Target, a PIN domain-containing protein from unclassified Euryarchaeota: MKLFVDTGPLVARVYRPDAHHRASIDVFRRLSAGDLPYRLLYTSNFVVDEVLTRLLYEGGHAGALQGLRLLRDSTVLRILHVTEEDEREADRVFSRFSDQRISYTDCTSKVLMDRHGIATAFSFDRDFEIMGCSRIP

Starting minibinder: DDDDDSEEGRRRRRERDREKYADGKDIFKMSVKQVEAEKKGAFKRINAKYNAKLRKASEEDRERIRAAYDRELEDAFDMFNEARRKARRQEQ

This is the structural model for those sequences.
Amino acid sequence: MKLFVDTGPLVARVYRPDAHHRASIDVFRRLSAGDLPYRLLYTSNFVVDEVLTRLLYEGGHAGALQGLRLLRDSTVLRILHVTEEDEREADRVFSRFSDQRISYTDCTSKVLMDRHGIATAFSFDRDFEIMGCSRIP
Amino acid sequence: DDDDDSEEGRRRRRERDREKYADGKDIFKMSVKQVEAEKKGAFKRINAKYNAKLRKASEEDRERIRAAYDRELEDAFDMFNEARRKARRQEQ
Repeated sequence: MKLFVDTGPLVARVYRPDAHHRASIDVFRRLSAGDLPYRLLYTSNFVVDEVLTRLLYEGGHAGALQGLRLLRDSTVLRILHVTEEDEREADRVFSRFSDQRISYTDCTSKVLMDRHGIATAFSFDRDFEIMGCSRIP
Repeated sequence: DDDDDSEEGRRRRRERDREKYADGKDIFKMSVKQVEAEKKGAFKRINAKYNAKLRKASEEDRERIRAAYDRELEDAFDMFNEARRKARRQEQ
């Protein structure tokens, strides 16, 4: 199965003071060991932007560089690129959830998940469930 | 033909995968650390192969190439994961 990895887990993996640090590294360890059904891991260039921005402000430039190396050197985490077509569809998703505080980045993630047949997101918030995705943990 | 259900078919598939993704190395006798290093190398090679194919692909061919890419990653993951589980048991 495929898994989309959201901003929160990637930040928490790198930034030890994050409240979700242990939960994040536990899930990544289980994924690597084959203890979960997800063999293919994805994220997006919009998620990368959010991760590096948060790490910069929370962990300084050194923390952001650690995150950059993790994201760019990973052989298992594939970074999908948001196209113009994806953005047009994300605009529709963003407009549809007008009564929710779902970020535009999460809307682009939903569009990419649909296009690549990804049913489940690794995320610590409920936005993906509200948009009709499965979520772990 | 390679029948997934036959014992001989499974043996032939395992041998092909080992040759294809591990250069014929006996990964089932390696330590956990050695298996993880071989897995990283194999994924790097698969990624490079398919990124090159996708750069050259027509719009029409991209879906087929992505499906093949996914299949190779899954096959490699399953093989190295089996080797890692064996190595972990041996190290306990």

None of these binders was made or assayed, and all structures and effects on binding are predictions.

## Mutant 1: D70K

D70K, in helix 3 of the starting design (the first template), was predicted to be severely damaging. D70 had formed salt bridges with target K2 and R78, hydrogen-bonded to Y42 and packed against L40. The mutant could not be placed reliably on the target, probably because lysine brought positive charge to an already basic patch. The template kept D70.

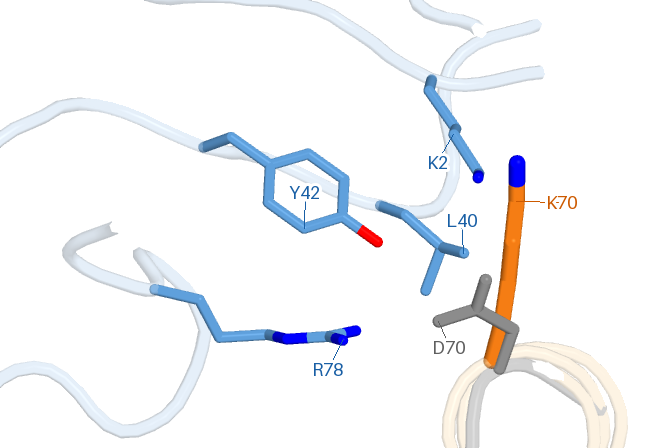
D70K laid onto the template's pose near target K2, L40, Y42 and R78, with the old side chain in gray, the new in orange and target residues in blue. These views use one predicted model apiece and draw its polar contacts as dashes; the text follows the consensus of the predictions, so the two can differ.

## Mutant 2: E74R and F77Y

Together, E74R and F77Y in helix 3 made a far poorer predicted binder, and neither was kept. E74 had rested against target R39 and L40, and F77 against G34 and R39. No dependable pose emerged. Repulsion from R39 or a poorly accommodated tyrosine hydroxyl could have been responsible, but the pair did not separate these possibilities.

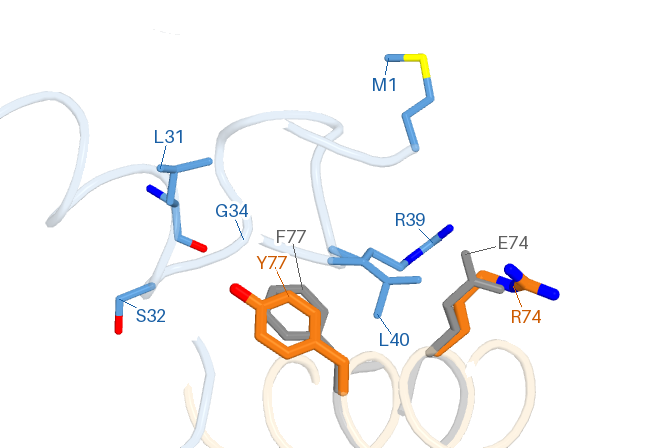
E74R and F77Y laid onto the template's pose, with target M1, L31, S32, G34, R39 and L40.

## Mutant 3: L73Y

L73Y was computed to be strongly unfavorable. The helix 3 leucine had packed against target L40 and R78, whereas the tyrosine mutant's position on the target was uncertain. A broad, rigid ring may not have fitted that space. The template was unchanged.

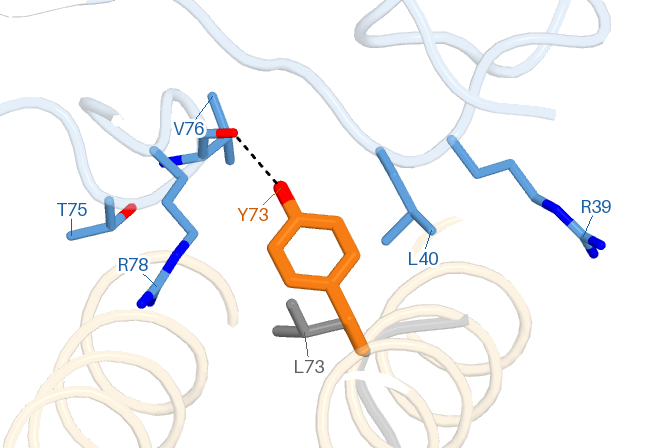
L73Y with target R39, L40, T75, V76 and R78.

## Mutant 4: D78E

With D78E, the binder was predicted to bind much more weakly. D78, on helix 3, had lain against target R39 and formed a salt bridge with it. Glutamate preserved the charge yet gave no reliable pose, suggesting that side-chain length also mattered. Aspartate stayed.

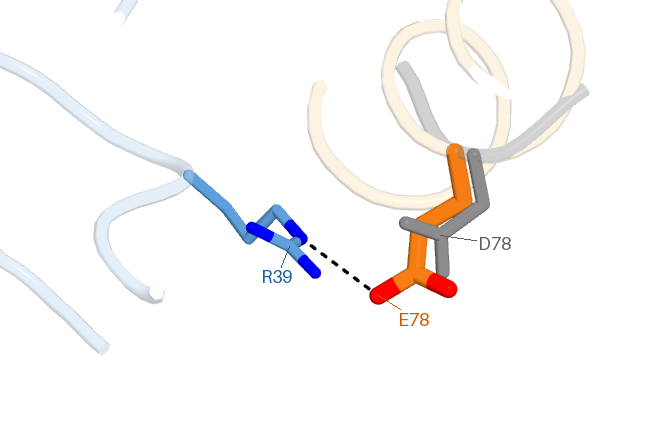
D78E beside target R39.

## Mutant 5: K40L

K40L, in helix 2, was predicted to be deleterious and was dropped. The lysine had packed against T75 in a target loop, and the mutant's binding mode was unresolved. Branched leucine may have been a poor substitute for a flexible chain with a polar tip, although the packing contact alone did not explain the loss.

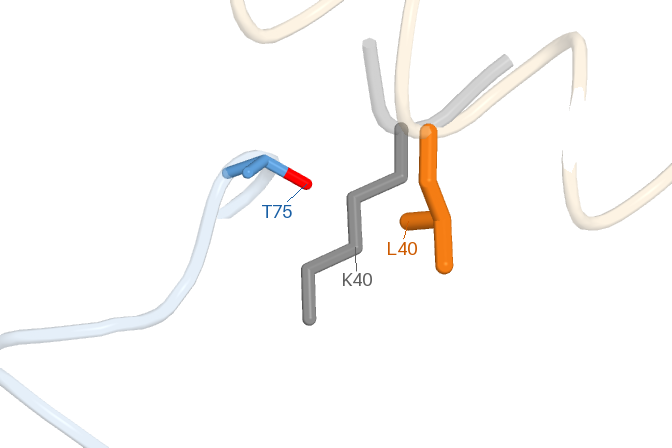
K40L beside target T75.

## Mutant 6: L73R

The L73R mutant was predicted to bind more tightly and became the template. Like leucine, arginine packed against target L40, but it also hydrogen-bonded to Y42. This apparently outweighed its proximity to the positive target R78 and the loss of the salt bridge between that residue and binder D70. A slender chain with a polar end seemed to suit the site better than the tyrosine ring had.

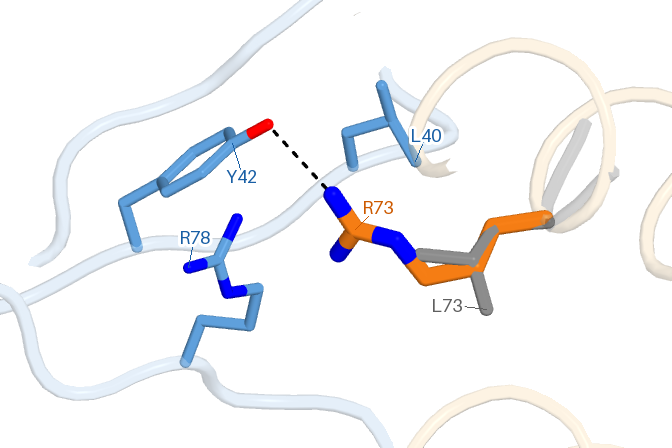
L73R with target L40, Y42 and R78.

## Mutant 7: D17L

D17L was predicted to be neutral. Neither residue at this helix 1 position made lasting contact with the target, consistent with the lack of effect. The template retained D17.

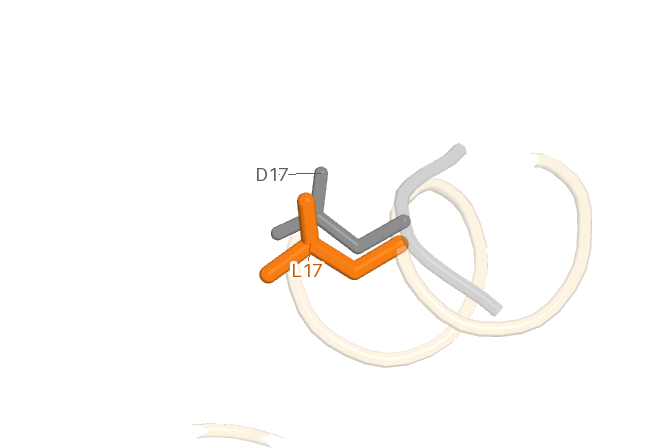
D17L, with no target residue near enough to be drawn.

## Mutant 8: R73N

R73N gave a much poorer predicted binder, so arginine remained. The mutant had no trustworthy pose. Asparagine can form hydrogen bonds, but it was probably too short to reproduce arginine's reach to target Y42, and it offered less nonpolar surface for L40 than either arginine or leucine.

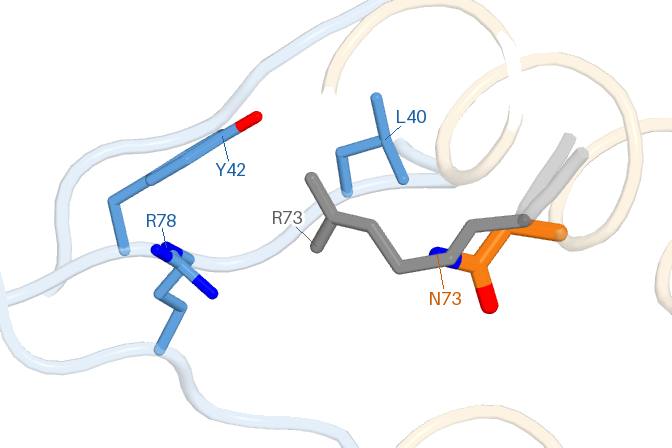
R73N with target L40, Y42 and R78.

## Mutant 9: E72A and N81V

The helix 3 pair E72A and N81V was predicted to be advantageous, and both entered the template. Position 72 had no persistent target contact before or after. N81 had only grazed target A33 and G34, while V81 packed against them, as might suit a small nonpolar surface. Farther along the binder, R85 gained hydrogen bonds to the backbone of those residues and a salt bridge with target D35. Alanine's preference for helices might also have helped, and neither mutation could be credited alone.

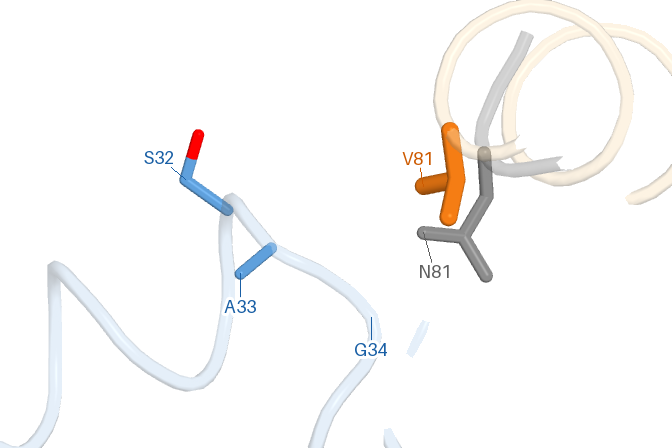
N81V with target S32, A33 and G34.

## Mutant 10: E74Y

E74Y was computed to be unfavorable and was not adopted. Tyrosine packed against target R39 and L40 as glutamate had, but its neighbors' contacts shifted. Binder R73 exchanged its hydrogen bond to target Y42 for one to the L41 backbone, and binder F77 lost its packing on target G34. Binder D70 regained its salt bridge with target R78, while binder R66 came close to that same positive charge. These shifts, or the removal of an acid near R39, may have accounted for the decline.

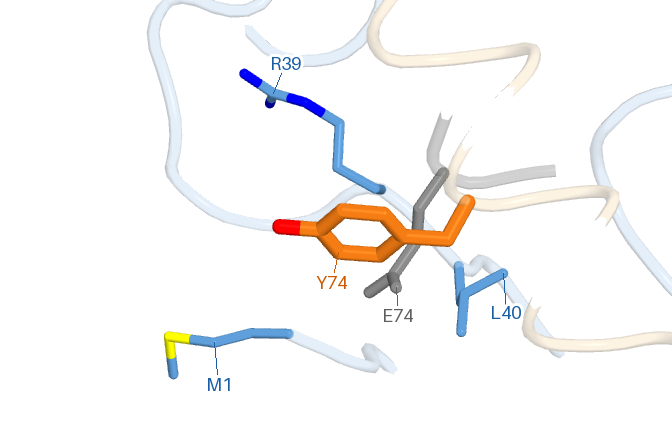
E74Y with target M1, R39 and L40.

## Mutant 11: I27V

I27V was predicted to be tolerated, with no clear gain. It removed a carbon from a binder loop residue that had no sustained target contact in either form. I27 stayed in the template.

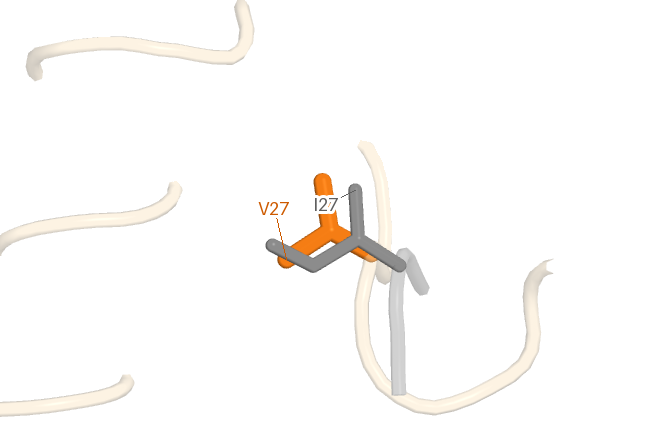
I27V, with no target residue in range to be drawn.

## Mutant 12: N47I

N47I, in helix 2, was predicted to be highly deleterious. Asparagine had hydrogen-bonded to the backbone of target T75, which isoleucine could only pack against. Binder D70 also lost its salt bridge with target K2, binder R73 lost its hydrogen bond to Y42, and binder R66 approached the like-charged target R78. The backbone hydrogen bond may therefore have helped align the wider interface. N47 was retained.

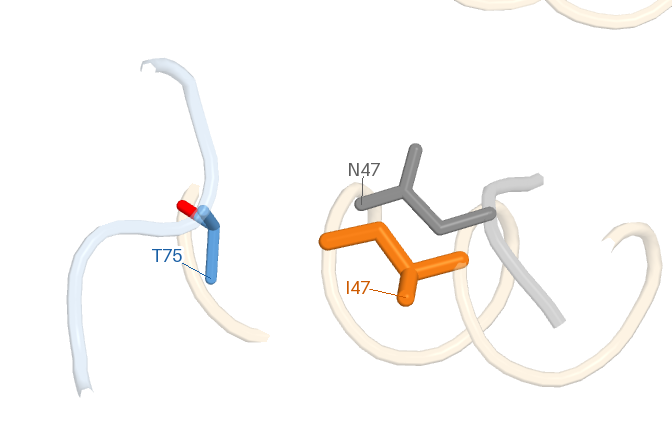
N47I beside target T75.

## Mutant 13: K44Y

For K44Y, the predicted effect was neutral. The helix 2 lysine had packed against target T75, while tyrosine made only glancing contact, suggesting that this packing contributed little. The template kept lysine.

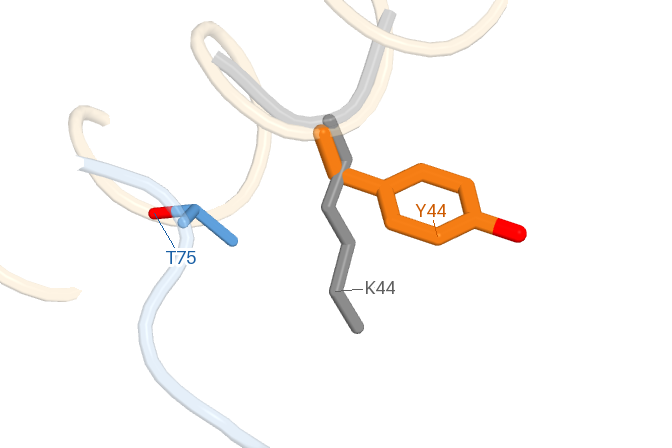
K44Y beside target T75.

## Mutant 14: R66E

R66E produced a better predicted binder and was carried forward. In the template, this helix 3 arginine had no steady partner on the target, whereas glutamate formed a salt bridge with target R78. The charge reversal plausibly restored an acidic partner that R78 had lacked since L73R.

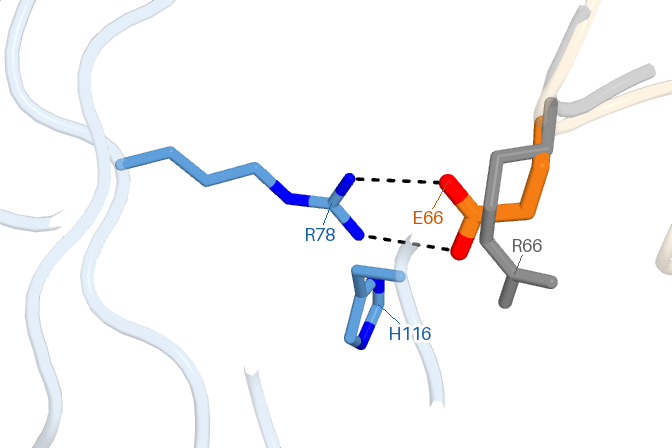
R66E with target R78 and H116.

## Mutant 15: D70L

The D70L mutant was predicted to bind far more weakly, and D70 stayed. Leucine still packed against target L40 but could not keep the salt bridge with K2 or the hydrogen bond to Y42. Binder R73 moved away from target Y42 and R78 to bond with the V76 backbone, and binder R85 lost its hydrogen bond to the target A33 backbone. Taken with D70K, this suggested that the site needed the carboxylate itself, beyond an absence of positive charge.

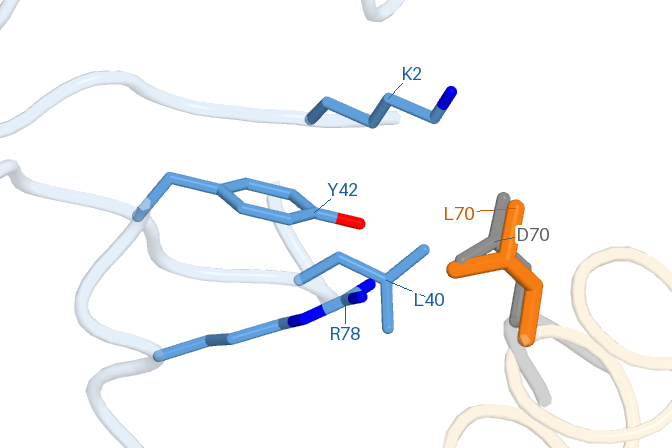
D70L with target K2, L40, Y42 and R78.

## Mutant 16: F43L

F43L, in helix 2, was predicted to be tolerated but was not carried forward. Phenylalanine had packed against target T75 and V76, and the smaller leucine reached only T75. The contact with V76 thus appeared dispensable.

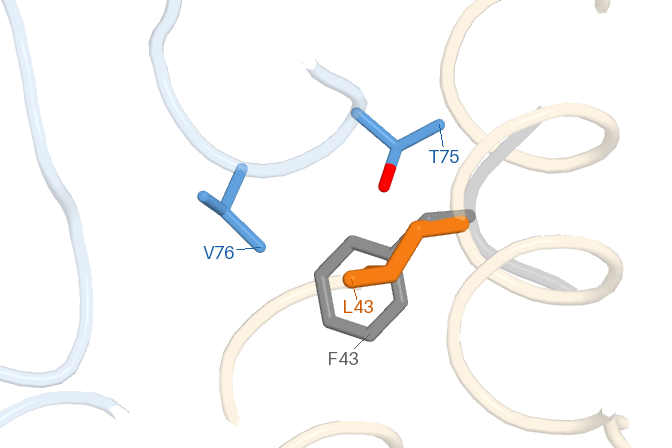
F43L with target T75 and V76.

## Final design

The best design was mutant 14, which carried R66E, E72A, L73R and N81V. It had a confidently modelled interface and was predicted to bind much more tightly than the starting design.

Final sequence: DDDDDSEEGRRRRRERDREKYADGKDIFKMSVKQVEAEKKGAFKRINAKYNAKLRKASEEDRERIEAAYDRAREDAFDMFVEARRKARRQEQ

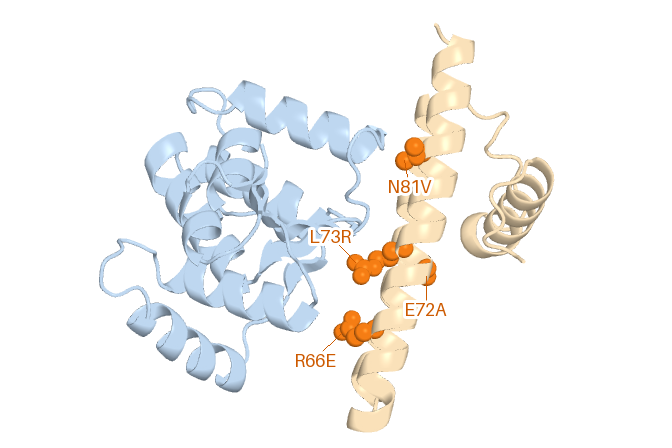
The final complex, with the target in pale blue, the binder in pale orange and side chains that differ from the start as orange spheres.

## What the predictions favored

The predictions favored acidic residues on binder helix 3 facing the target's basic side chains: E66 for R78, D70 for K2 and Y42, and D78 for R39, where even glutamate was a poor replacement. At binder position 73, arginine did best, combining packing on target L40 with a hydrogen bond to Y42. Binder E74 and F77 packed against the target's L40 and G34/R39, respectively. The small nonpolar V81, introduced only alongside A72, covered target A33 and G34, while binder R85 reached their backbone and D35.

On helix 2, the predictions favored polar side chains able to bond to the target backbone: N47 for T75, and K40, which reached D73 in the final model. Binder positions 43 and 44 accepted the substitutions tried, as did 17 and 27 away from the interface.

The changes to avoid, by these predictions, were removing the acid at binder position 70, lengthening it at 78, placing tyrosine or asparagine at 73, introducing tyrosine at 74 or the E74R/F77Y pair, and putting branched hydrophobic residues at 40 or 47.